Substitutions in a minibinder designed against Tfx

The target was the DNA-binding protein Tfx from Methanothermobacter.

Target sequence: MSKKTFLTERQKTVLEMRERGWSQKKIARELKTTRQNVSAIERKAMENIEKSRNTLDFVKFLKSPVRILCRRGDTLDEIIKRLLEESNKEGIHVIHDSITLAFLIREKASHRIVHRVVKSDFEIGVTRDGEIIVDLNS

Starting binder sequence: GYDEQLAIVQEDKDALMRWYAVVDGEFKKQIAEARKAGDKERLARVLAADDKFQGFSNGVYRTIMRTRAAIEEAKRRAENQ

Every structure and binding effect described here was predicted by computation, not measured.

The first step, L16→F in helix 1 of the binder, was predicted to be neutral. The leucine had made no lasting contact with the target, whereas the phenylalanine reached the target's F103. Aromatic rings often pack well together, but this added contact brought no clear gain. The starting design remained the template, the best design so far and the basis for the next step.

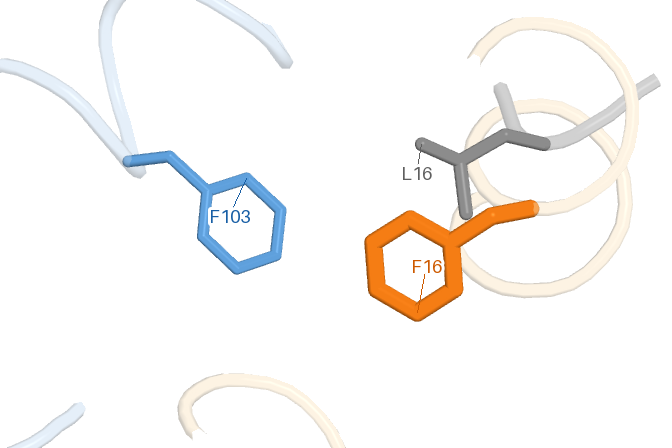
L16→F is shown beside target F103, with the old side chain in gray, the new one in orange and the target in blue. Each close-up shows one of several predicted models, with close polar atoms joined by dashes; the text goes by what most predictions agree on, which may be fewer bonds.

Step 2 made D24→E, also in helix 1, and the calculation disfavored it. The aspartate had formed a salt bridge with target R116. Glutamate carries the same charge one methylene farther out, which may have spoiled the geometry of that pairing, but the variant could not be placed reliably on the target, so its contacts were unknown. The template kept D24.

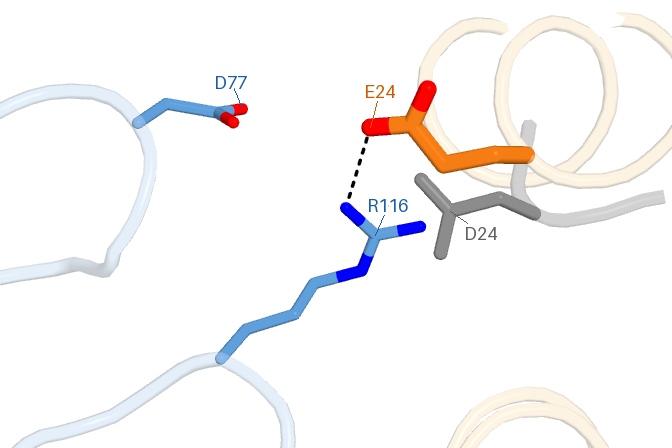
D24→E is shown with target D77 and R116.

In step 3, the helix 2 substitutions D50→N and Q54→N were together predicted to be deleterious. In the template, D50 formed a salt bridge with target R116, and Q54 hydrogen-bonded to target R106. No trustworthy arrangement of the new complex emerged. Removing the charge at one position or shortening the amide at the other could have been responsible, and neither change was kept.

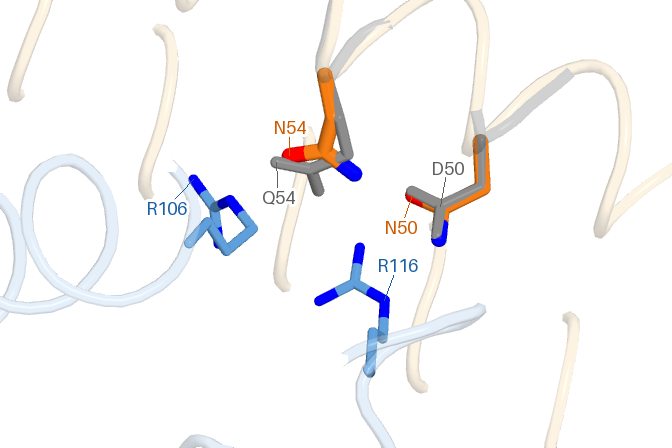
D50→N and Q54→N are laid onto the template's pose, beside target R106 and R116.

The calculation disfavored step 4, which combined Y20→W in helix 1 with L47→M in helix 2. Y20 had rested against target I99 and F103 while hydrogen-bonding to target R106, and L47 had leaned on target H115. Tryptophan is bulkier than tyrosine and lacks its hydroxyl, so it may have suited this double role poorly. The variant's placement was uncertain, however, and the methionine could also have contributed. The template was unchanged.

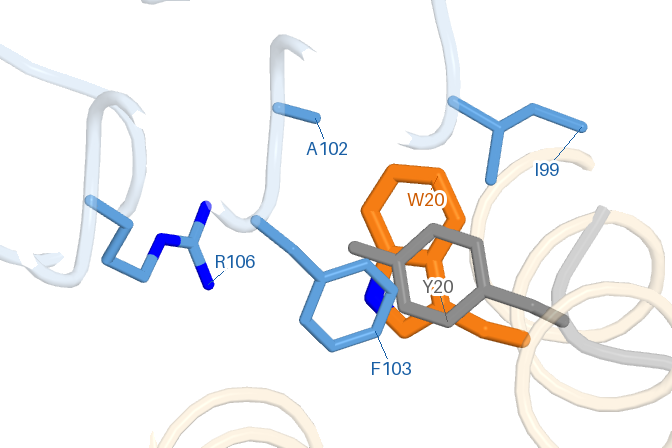
Y20→W is shown among target I99, A102, F103 and R106.

Step 5 paired L47→I with D50→M and was predicted to be strongly deleterious. These helix 2 positions had supplied the packing against target H115 and a salt bridge to target R116, and the variant gave no dependable model of the complex. Methionine cannot balance an arginine's charge, and β-branched isoleucine is less comfortable in a helix than leucine, so either might have hurt. Both were dropped.

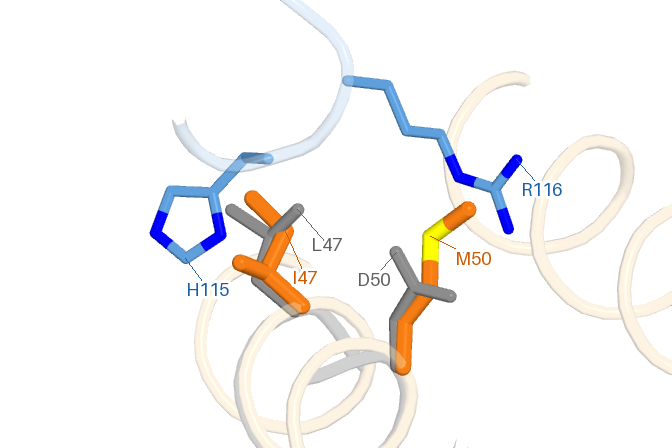
L47→I and D50→M are laid onto the template's pose, near target H115 and R116.

I31→E in helix 1 and D50→Y in helix 2, tried in step 6, were disfavored by the calculation. Position 31 only grazed target R116, before and after. The tyrosine lay against that arginine in place of the salt bridge, and the binder's D24 lost its own bridge to it. At target H115, the binder's L47 lost contact and D51 switched to hydrogen-bonding through its backbone. Binder Q54 gained packing against both target residues, but this apparently did not make up for the lost charge pairing, and the template stood.

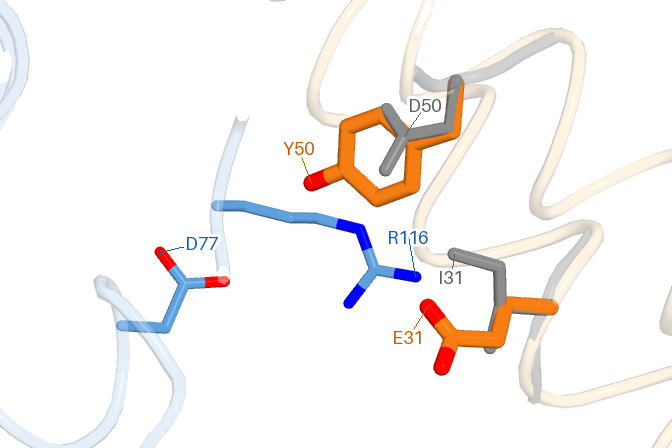
I31→E and D50→Y are shown with target D77 and R116, the old binder laid onto the new pose.

Step 7 introduced D24→T in helix 1 and R62→H in helix 2, a pair the calculation strongly disfavored. Both original residues had made salt bridges, D24 with target R116 and R62 with target E107. Threonine is uncharged and histidine mostly so, which suggested a loss of electrostatic attraction, although the modelled complex was too uncertain to confirm it. Neither substitution was carried forward.

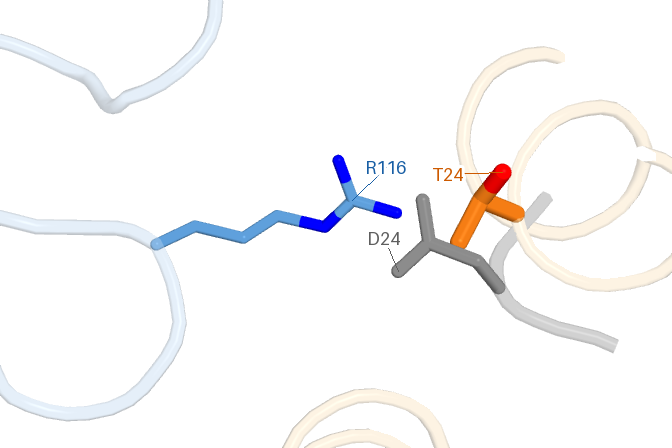
D24→T is shown next to target R116.

In step 8, N58→Q in helix 2 was predicted to be strongly beneficial. The asparagine had only brushed target F103. Glutamine packed against that residue, hydrogen-bonded to its backbone and also hydrogen-bonded to target E107. The extra methylene probably brought the same amide group within reach of these partners, outweighing the loss of the hydrogen bond between binder D51 and target H115. This design became the template.

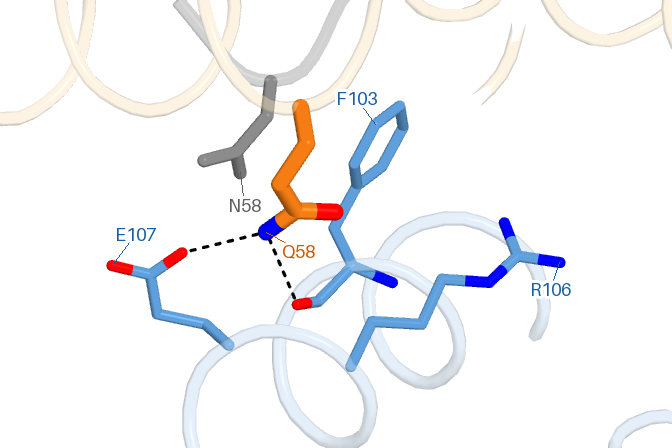
N58→Q is shown with target F103, R106 and E107.

Step 9, M17→A in helix 1 with R62→V in helix 2, was predicted to be deleterious. Methionine had covered target I99 and F103, whereas alanine scarcely reached I99. Valine gave up the salt bridge to target E107 and found no stable contact in exchange, and binder Q58 lost its hydrogen bond to the same glutamate. The cost could have come from the hydrophobic losses, the polar ones or both. The template stayed as it was.

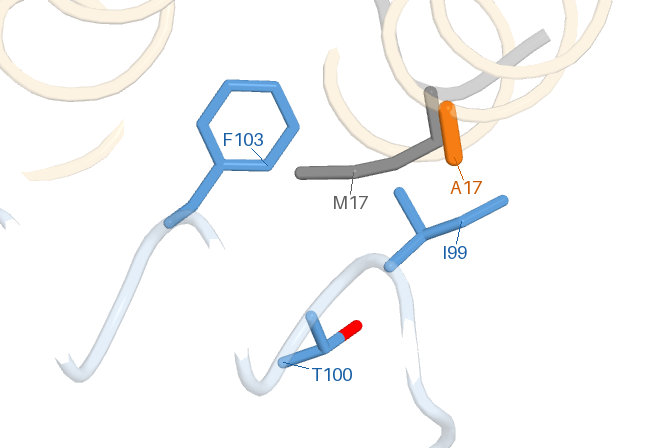
M17→A is shown with target I99, T100 and F103.

The helix 1 substitutions of step 10, D24→Y and K28→R, were predicted to be neutral. In place of the salt bridge to target R116, the tyrosine hydrogen-bonded to target D77 and R116 and packed against target I99, A102 and R116. R28 preserved the salt bridge to D77 without the lysine's close approach to the like-charged R116. Packing shifted elsewhere along helix 1, and binder Y20 and Q54 lost their hydrogen bonds to target R106. Gains and losses seemed to cancel, so D24 was replaceable in this context, but the pair was not adopted.

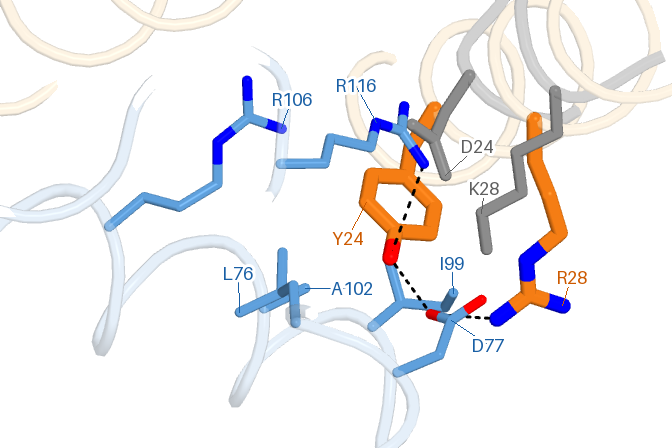
D24→Y and K28→R are shown amid target residues including D77, I99, A102 and R116.

The calculation strongly disfavored step 11, L16→A in helix 1 with Q54→F in helix 2. In the current template L16 lay against target F103, a contact that alanine lost. F54 packed against target F103 and R106 but could not reproduce the glutamine's hydrogen bond to R106. The hydrogen bonds from binder Y20 to R106 and from binder Q58 to the F103 backbone also vanished, despite new contacts with target H115 and T100. The ring may have crowded its neighbors, though its effect was inseparable from the alanine's. Both were discarded.

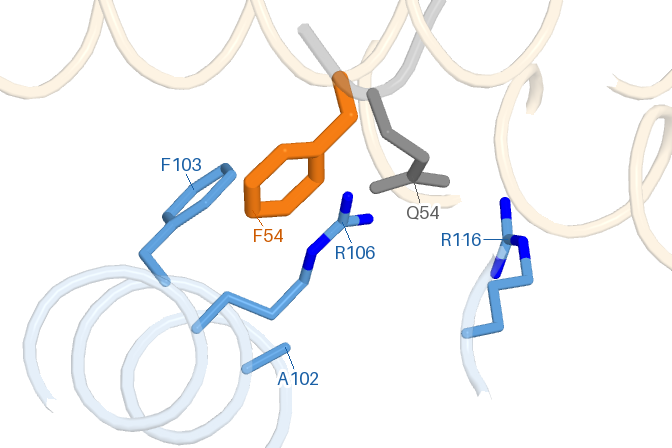
Q54→F is shown with target A102, F103, R106 and R116.

Step 12 made Q54→L and Y61→F in helix 2 and was favored by the calculation. Position 54 exchanged its contacts with target R106 for packing against target H115 and R116. F61 stayed on target F103 and also touched target L104, while binder R62 added packing against target E107. Leucine may have fitted where a rigid ring had not, and shedding the hydroxyl at position 61 may have suited its nonpolar surroundings. Neither substitution was tested alone, and both entered the template.

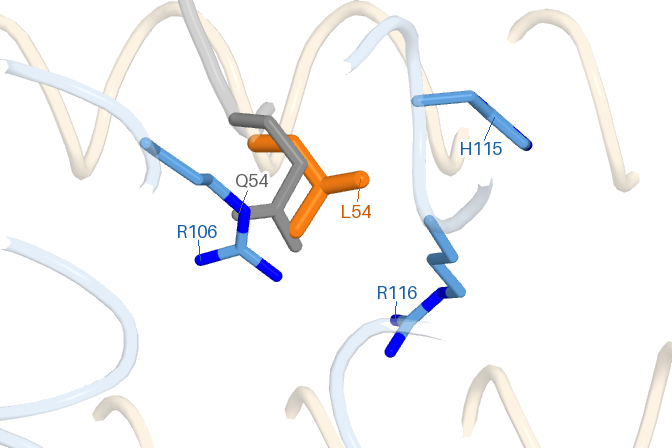
Q54→L is shown with target R106, H115 and R116.

M17→V in helix 1 and R45→E in helix 2 made up step 13, which was predicted to be beneficial. Valine held on to target I99 but no longer reached target F103, and binder K13 settled against target T100. Position 45 had no persistent contact with the target in either form. These contacts did not clearly explain the gain or show which substitution produced it. The template took on both.

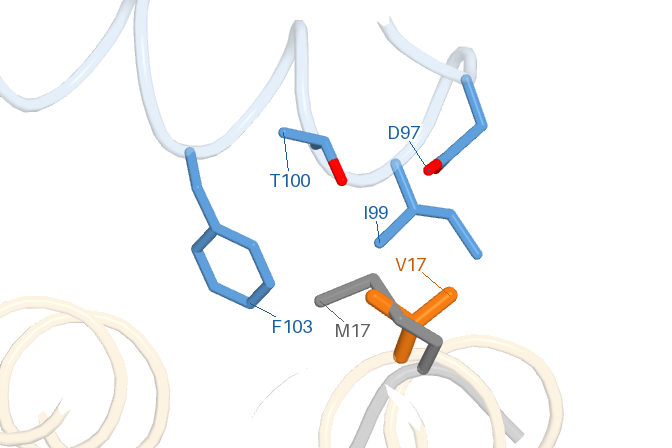
M17→V is shown with target D97, I99, T100 and F103.

Step 14 tested D50→A alone, and the calculation strongly disfavored it. Alanine hardly touched target R116, where aspartate had formed a salt bridge. Binder Y20 also lost its hydrogen bond to target R106, and binder K13 moved from target T100 to a salt bridge with target D97. Because this step isolated position 50, it gave the clearest evidence that a carboxylate there mattered, in keeping with the earlier asparagine, methionine and tyrosine variants. D50 was retained.

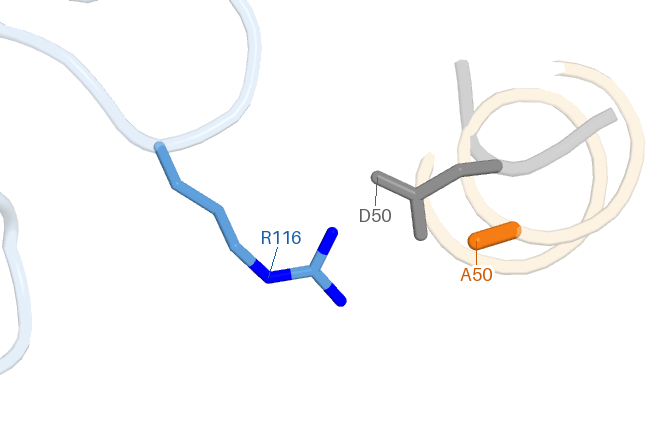
D50→A is shown beside target R116.

In step 15, L16→F in helix 1 was joined by D51→E in helix 2, and the pair was predicted to be deleterious. Position 16 contacted target F103 with either side chain. D51 was again hydrogen-bonded to target H115 in this template, and glutamate kept only the packing there. Binder F61 gained contact with target T100, but binder R62 lost its packing against target E107, and binder R77 its hydrogen bond to the backbone of target R18. The lengthened acid was the likelier cause, although L16→F had been neutral only on an earlier template. Neither was kept.

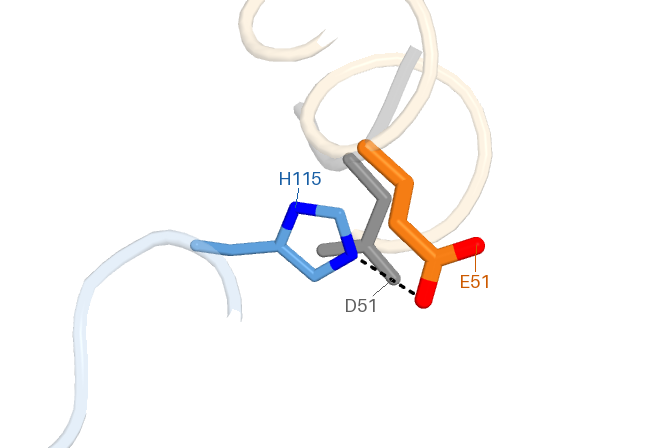
D51→E is shown beside target H115.

Step 16, K13→L in helix 1, was neither favored nor disfavored by the calculation. The lysine had rested on target T100, while leucine made no consistent contact, which suggested that this interaction contributed little. The template kept K13.

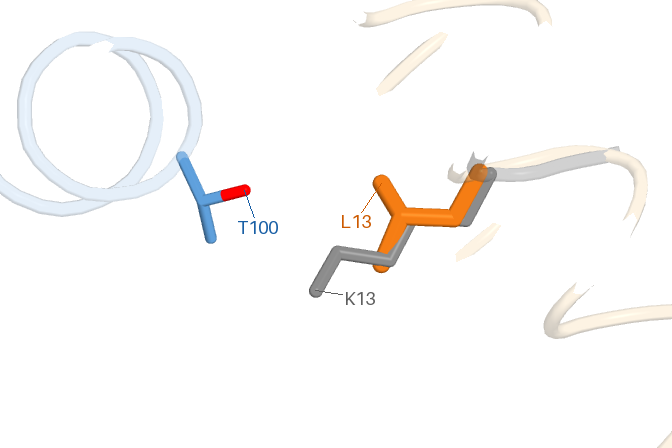
K13→L is shown beside target T100.

The best design overall was the template from step 13, carrying M17→V, R45→E, Q54→L, N58→Q and Y61→F. The calculation strongly favored it over the starting design and modelled its interface with confidence.

Final binder sequence: GYDEQLAIVQEDKDALVRWYAVVDGEFKKQIAEARKAGDKERLAEVLAADDKFLGFSQGVFRTIMRTRAAIEEAKRRAENQ

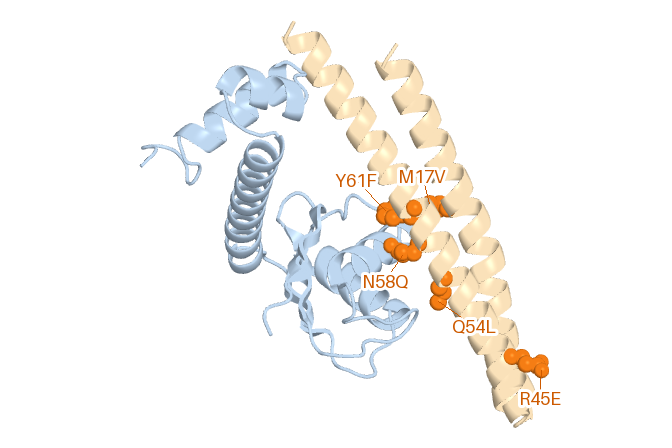
The whole final complex is shown with the target in pale blue, the binder in pale orange and the side chains that differ from the start as orange spheres.

Taken together, the predictions favored a binder that covered the target's hydrophobic I99, F103 and L104 while satisfying the charged residues around them. The binder's L16, V17, Y20, S57 and F61 provided that cover, with Y20 also hydrogen-bonding to target R106. The clearest single gain came from glutamine at binder position 58, an amide long enough to reach both the backbone of target F103 and target E107. Arginine at position 62 paired with that same glutamate, and a basic residue at position 28 paired with target D77.

Around target H115 and R116, the predictions favored aspartate at binder position 50 above all, accompanied by aspartates at 24 and 51 and leucine at 54. They argued against removing the charge at 50 or putting glutamate at 24, although tyrosine at 24 was tolerated alongside R28. On the weaker evidence of paired substitutions, they also argued against alanine at 17, tryptophan at 20, glutamate at 51, phenylalanine or asparagine at 54, and giving up the arginine at 62. Added packing was generally favored only when the central salt bridges and the hydrogen bonds of binder Y20 and Q58 survived alongside it.